Side-chain replacements in a nanobody against a DUF4164 protein

The target is a DUF4164 domain-containing protein from Hyphomicrobiales.

Target sequence: MGRRLTADNKGEKTMTIKESLSELRGRIDDLQKRLGDKESEFSKDERVPAEHRAKVDAMQAQAEAVKEKLPTEENSVWDAVKHEVQRDMDALAQDFEHTVSYIDAHFREQK

Starting nanobody, numbered sequentially along the chain: EVQLVESGGGVVQPGGSLRLSCAASGFTVSKHVMYWYRQAAGIERELIASIFISGLTDYVKSVKGRFTISRDNSENTMYLQMNSLRAEDTGLYYCATFRYLPETGTFTDHWGQGTLVTVSS

This is the structural model for those sequences.
Amino acid sequence: MGRRLTADNKGEKTMTIKESLSELRGRIDDLQKRLGDKESEFSKDERVPAEHRAKVDAMQAQAEAVKEKLPTEENSVWDAVKHEVQRDMDALAQDFEHTVSYIDAHFREQK
Amino acid sequence: EVQLVESGGGVVQPGGSLRLSCAASGFTVSKHVMYWYRQAAGIERELIASIFISGLTDYVKSVKGRFTISRDNSENTMYLQMNSLRAEDTGLYYCATFRYLPETGTFTDHWGQGTLVTVSS
Repeated sequence: MGRRLTADNKGEKTMTIKESLSELRGRIDDLQKRLGDKESEFSKDERVPAEHRAKVDAMQAQAEAVKEKLPTEENSVWDAVKHEVQRDMDALAQDFEHTVSYIDAHFREQK
Repeated sequence: EVQLVESGGGVVQPGGSLRLSCAASGFTVSKHVMYWYRQAAGIERELIASIFISGLTDYVKSVKGRFTISRDNSENTMYLQMNSLRAEDTGLYYCATFRYLPETGTFTDHWGQGTLVTVSS
């Protein structure tokens, strides 16, 4: 029962706390794709140290673990796990952005 | 004002253990990616361990299995448990965090002053 706000104009109202199962799964799928793209990009760039590339690999595994907490339908399991999965997803997305920015700034950008 | 203060360094024999602390003020440890670095004489600082907002931890090969990074949000403190210490672990140990400013494309770097670990027989 929490307060929920949506940015929607017809039929559906969503915000972070009122996000649907399909919207949350979509965010996780998008993050997984972006992680895969960056892993591939960094593996081809000799300037990126292996230990920093390994962080991206670890985040891929963590994204899959977060996704596996989700049920296939909006049922009592969804009601029980939604906020935990949203929090975990948000933290992981922030970690990903930080890691990419760190790698870019410290190893890939010229002065 | 952001401050990081390391403590817990000292002299220990090979095979021994130490626990380093990194007390933070001016920000919340669990809301930033936190790092441990070390620096041996004549060598550049080496990143050795990371703890992420999500709780993911990561280590370089030379310390994996021997060192454990953790944090205690109630004390706003990060730790490094160092076991099975070797002579090559001797050096200054720093905690760090880096805030990325997307609007400028730059990092603001925050480092502690370091705590010395000496492993000798």

Nothing here has been measured: every structure and every effect on binding is a computed prediction.

What does p.Phe98Arg do to the starting nanobody, our first baseline, whose CDR3 residue Phe98 rests against the target's Tyr102? Predicted affinity holds about level, and the baseline stays. The candidate docks differently, with Arg98 forming a salt bridge to target Glu19 and a hydrogen bond to the backbone of Ile17, close to the like charge of Arg27. These contacts belong to another pose, so they say little about the original site.

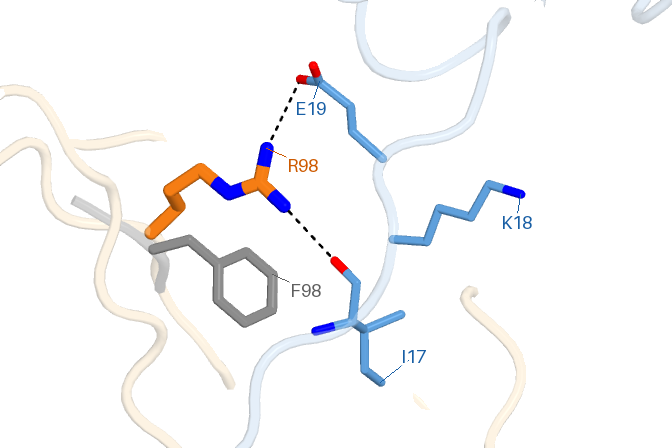
The p.Phe98Arg site, old binder laid onto the new pose, with the old side chain gray, the new one orange and target Ile17, Lys18 and Glu19 blue. Throughout, dashed lines are the polar contacts of just the one model drawn; some don't hold up in repeat predictions, and the text doesn't count them.

Also in CDR3, Tyr100 lies against the target's Ser101, so what follows from p.Tyr100Arg? There is little change in predicted affinity, and tyrosine is retained. Arginine only grazes Ser101, which suggests that this contact contributes little.

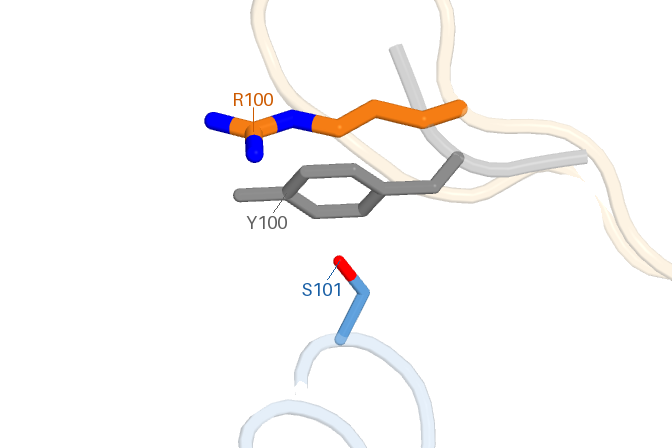
The p.Tyr100Arg site beside target Ser101, with the old binder laid onto the new pose.

In CDR2, Asp58 touches the target's Lys55. Does a longer acid, p.Asp58Glu, make a difference? Predicted affinity stays much the same, and so the baseline stands. Glutamate also leans on Lys55, and its extra reach yields no salt bridge.

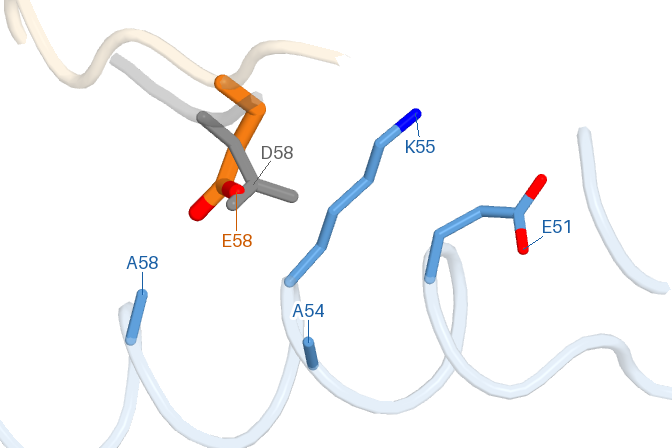
The p.Asp58Glu site with target Glu51, Ala54, Lys55 and Ala58.

How do p.Tyr35Trp, p.Ser54Ile and p.Phe98Tyr fare together? In the baseline, Tyr35 of CDR1 hydrogen-bonds to target His98 and, like the binder's Phe98, touches target Tyr102, while Ser54 of CDR2 hydrogen-bonds to target Gln62 and Asp95. Predicted affinity falls, and all three are set aside.

In a shifted pose, Trp35 meets target Lys55 and Tyr102, Ile54 meets Gln62, Asp88, Ala91 and Leu92, and Tyr98 meets Ser101, Tyr102 and His106. The side-chain hydrogen bonds of binder positions 35 and 54 are gone, a plausible cost, though no single replacement can be blamed.

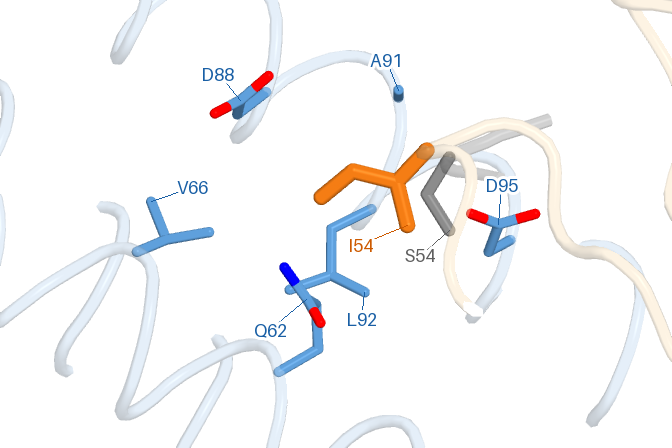
The p.Ser54Ile site with target Gln62, Val66, Asp88, Ala91, Leu92 and Asp95.

Thr57 in CDR2 makes no lasting contact with the target. What should we expect of p.Thr57Ile? Predicted affinity rises, and this candidate becomes the baseline. Isoleucine makes no lasting contact either, so the contacts leave the gain unexplained.

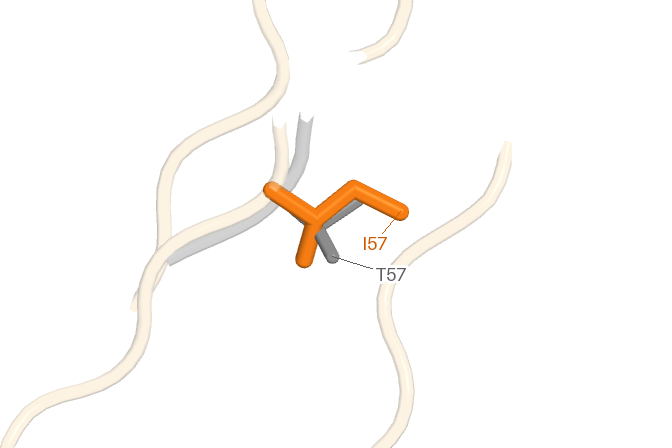
The p.Thr57Ile site, old binder laid onto the new pose, with no target residue near enough to draw.

What about p.Tyr35Arg, where the binder's tyrosine bonds to target His98 and sits against Tyr102? Predicted affinity falls steeply, and tyrosine stays. The candidate cannot be placed reliably, so there are no new contacts to read. A flexible cation is probably a poor substitute for a ring that both packs and positions a hydroxyl.

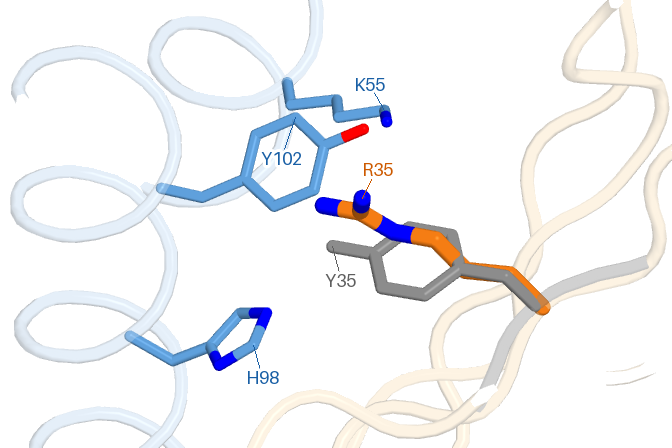
The p.Tyr35Arg candidate laid onto the earlier pose, with target Lys55, His98 and Tyr102.

Phe52 in CDR2 spans the target's Lys55, Met59 and Asp95. How does the smaller hydrophobic side chain of p.Phe52Leu compare? The two come out about even in predicted affinity, and phenylalanine remains. Leucine keeps only the Asp95 contact, but the binder's Ser50 gains a hydrogen bond to Lys55, which may compensate.

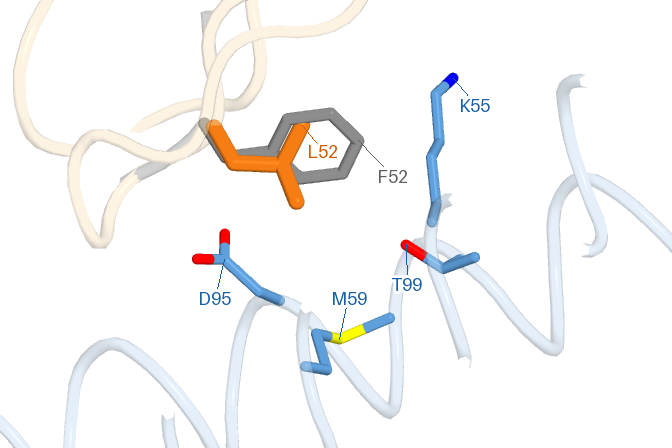
The p.Phe52Leu site with target Lys55, Met59, Asp95 and Thr99.

What if the binder's acid beside target Lys55 becomes aromatic, through p.Asp58Phe? Predicted affinity rises, and Phe58 joins Ile57 in the baseline. The ring covers both Lys55 and Ala58 of the target, probably because lysine's hydrocarbon stem and alanine's methyl offer a nonpolar surface that suits it better than either acid. Meanwhile the binder's Ser54 picks up target Leu92, and both Ser54 and Leu56 let go of target Gln62.

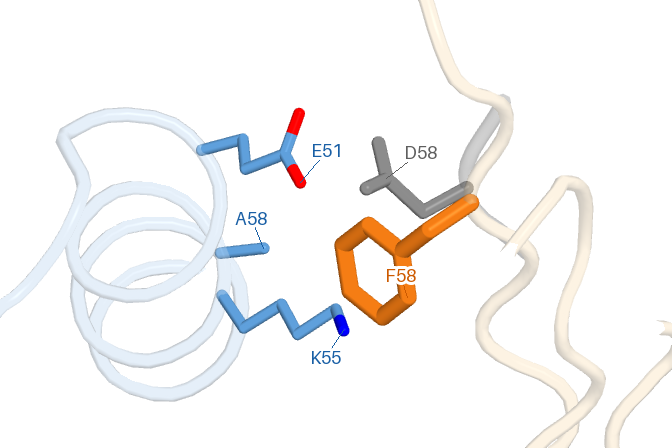
The p.Asp58Phe site with target Glu51, Lys55 and Ala58.

The binder's Ser54 now nestles against target Ala91 and Leu92 and forms side-chain and backbone hydrogen bonds with Asp95. What comes of p.Ser54Glu? The result is a large fall in predicted affinity, so serine is kept. No dependable pose emerges, but a longer, negative side chain would likely crowd this spot and repel Asp95.

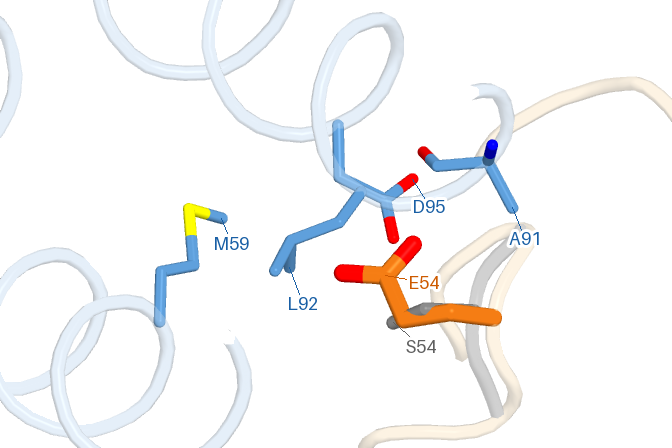
The p.Ser54Glu candidate laid onto the earlier pose, with target Met59, Ala91, Leu92 and Asp95.

What happens when p.Ser50Asp, p.Tyr100Arg and p.Leu101Asp arrive at once? Ser50 in CDR2 just brushes target Lys55, while Tyr100 and Leu101 in CDR3 have no stable target contact in this baseline. Predicted affinity rises, and all three are carried forward. Asp50 forms a salt bridge with Lys55, Arg100 and Asp101 find no steady partner, and the binder's Leu56 leaves target Ala58. The salt bridge is a plausible cause, but this candidate cannot separate the three effects.

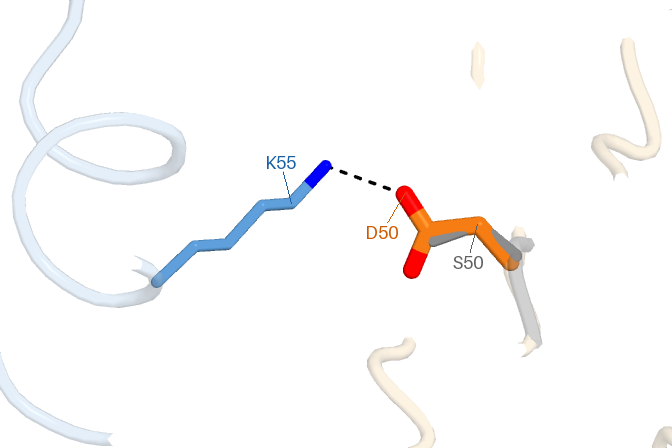
The p.Ser50Asp site with target Lys55.

The binder's Phe52 touches a base, a hydrophobic residue and an acid in target Lys55, Met59 and Asp95. Where does p.Phe52Lys lead? Predicted affinity falls sharply, and the baseline holds. The pose shifts, with Lys52 touching target Glu39 and forming a salt bridge to Asp57, while the binder's Tyr35, Ser54 and Phe58 each lose packing. Since leucine is tolerated, the original niche seems to need a nonpolar occupant.

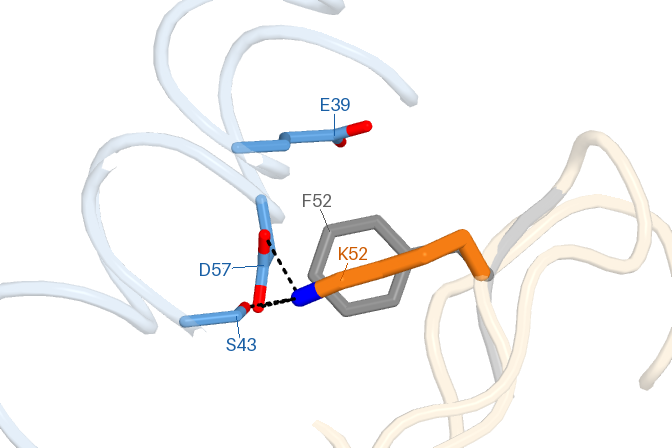
The p.Phe52Lys site, old binder laid onto the new pose, with target Glu39, Ser43 and Asp57.

Val33 in CDR1 presses on the target's His98. What is the effect of p.Val33Thr, which trades a methyl for a hydroxyl? Predicted affinity falls a long way, and valine stays. Threonine still touches His98, but the binder's Tyr35 no longer packs against that histidine, and its Ser54 parts from target Leu92. Burying a polar group may be costly here, though the contacts only partly explain so large a loss.

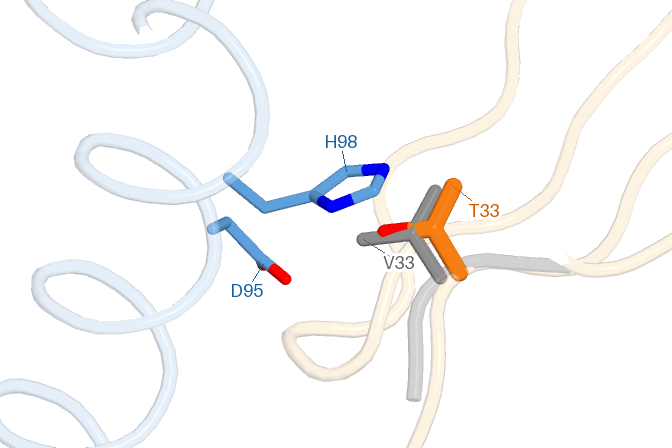
The p.Val33Thr site with target Asp95 and His98.

How does p.Ser54Leu play out, given that the binder's serine touches target Ala91 and Leu92 and bonds to Asp95? Predicted affinity falls, and the replacement is dropped. Leucine keeps that packing and the backbone bond, and also reaches target Gln62 and Asp88. It cannot make serine's side-chain hydrogen bond, however, and the added bulk apparently does not repay the loss.

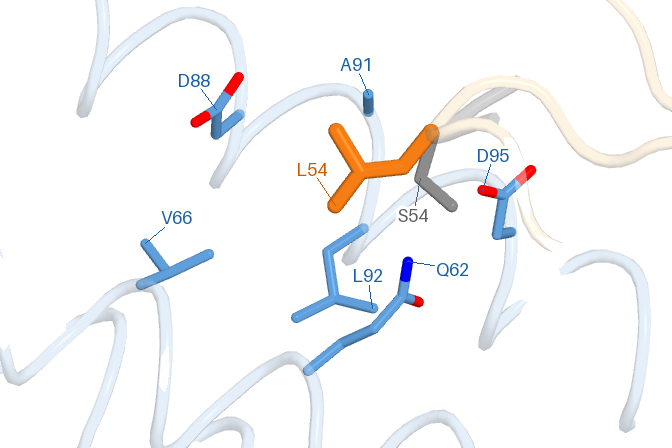
The p.Ser54Leu site with target Gln62, Val66, Asp88, Ala91, Leu92 and Asp95.

Next door in CDR2, Ile53 lies on target Ala91 and Gln94 and has a backbone hydrogen bond with Asp95. What does p.Ile53Ala bring? It brings a fall in predicted affinity, so isoleucine remains. Alanine preserves the backbone bond but reaches neither packing partner, suggesting that the larger side chain earns its place by covering the helix.

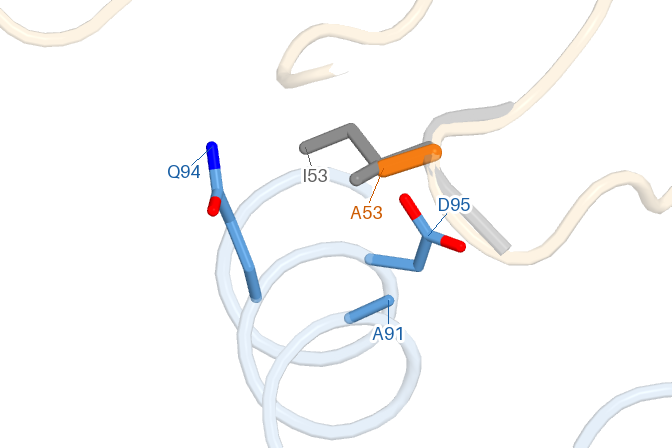
The p.Ile53Ala site with target Ala91, Gln94 and Asp95.

And p.Ser54Asn, a neutral, polar replacement for the serine that meets target Ala91, Leu92 and Asp95? Predicted affinity falls, leaving the baseline as it is. Asparagine keeps both kinds of hydrogen bond to Asp95 and rests against it, but loses Ala91 and Leu92. Hydrogen bonding alone seems insufficient, and serine's small size probably lets it bond and fit at once.

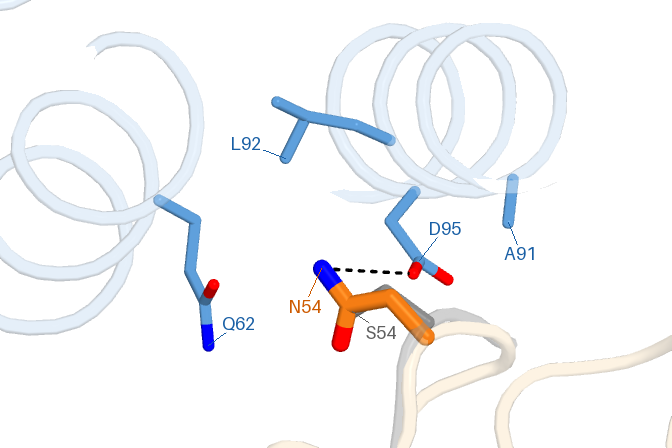
The p.Ser54Asn site with target Gln62, Ala91, Leu92 and Asp95.

The binder's Asp50 has a salt bridge with target Lys55. How does the amide of p.Asp50Gln compare? With glutamine, predicted affinity falls, and aspartate is retained. The bridge becomes a hydrogen bond, and the binder's Phe58 trades target Ala58 for Glu51. This suggests that the charge matters, although glutamine's greater length may also play a part.

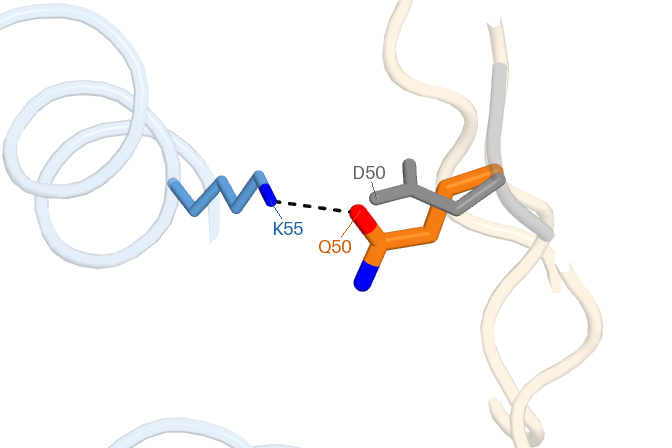
The p.Asp50Gln site with target Lys55.

The best design of the series carries p.Ser50Asp, p.Thr57Ile, p.Asp58Phe, p.Tyr100Arg and p.Leu101Asp. Its predicted affinity is far above that of the start, and its interface is modelled with confidence.

Final sequence: EVQLVESGGGVVQPGGSLRLSCAASGFTVSKHVMYWYRQAAGIERELIADIFISGLIFYVKSVKGRFTISRDNSENTMYLQMNSLRAEDTGLYYCATFRRDPETGTFTDHWGQGTLVTVSS

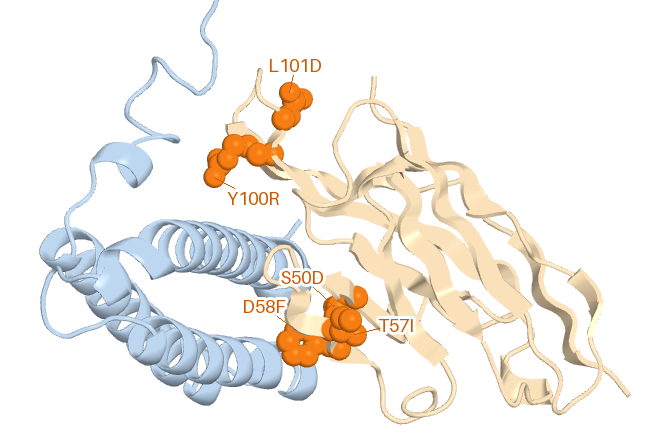
The whole final complex, target pale blue and binder pale orange, with side chains that differ from the start as orange spheres.

What, then, does this helical target want? The predictions favor a CDR2 that meets target Lys55 in two ways, with an acid at binder position 50 for its charge and an aromatic ring at 58 for the nonpolar surface it shares with Ala58. They favor phenylalanine or leucine at 52, a substantial hydrophobic side chain at 53, and a small, hydrogen-bonding serine at 54 facing target Asp95. Isoleucine is preferred at 57, for reasons the contacts do not reveal.

Around target His98 and Tyr102, they favor the binder's nonpolar Val33 and aromatic, hydrogen-bonding Tyr35. Framework Tyr37 bonds to target Tyr102, and in CDR3 Phe98 spreads along the helix from His98 to His106, Phe107 touches Ser101 and Asp109 bonds to His106, though the value of these contacts is not established.

The predictions argue most strongly against arginine at binder position 35, lysine at 52, glutamate at 54 and threonine at 33. They also disfavor enlarging Ser54, trimming Ile53 and exchanging Asp50 for a neutral glutamine.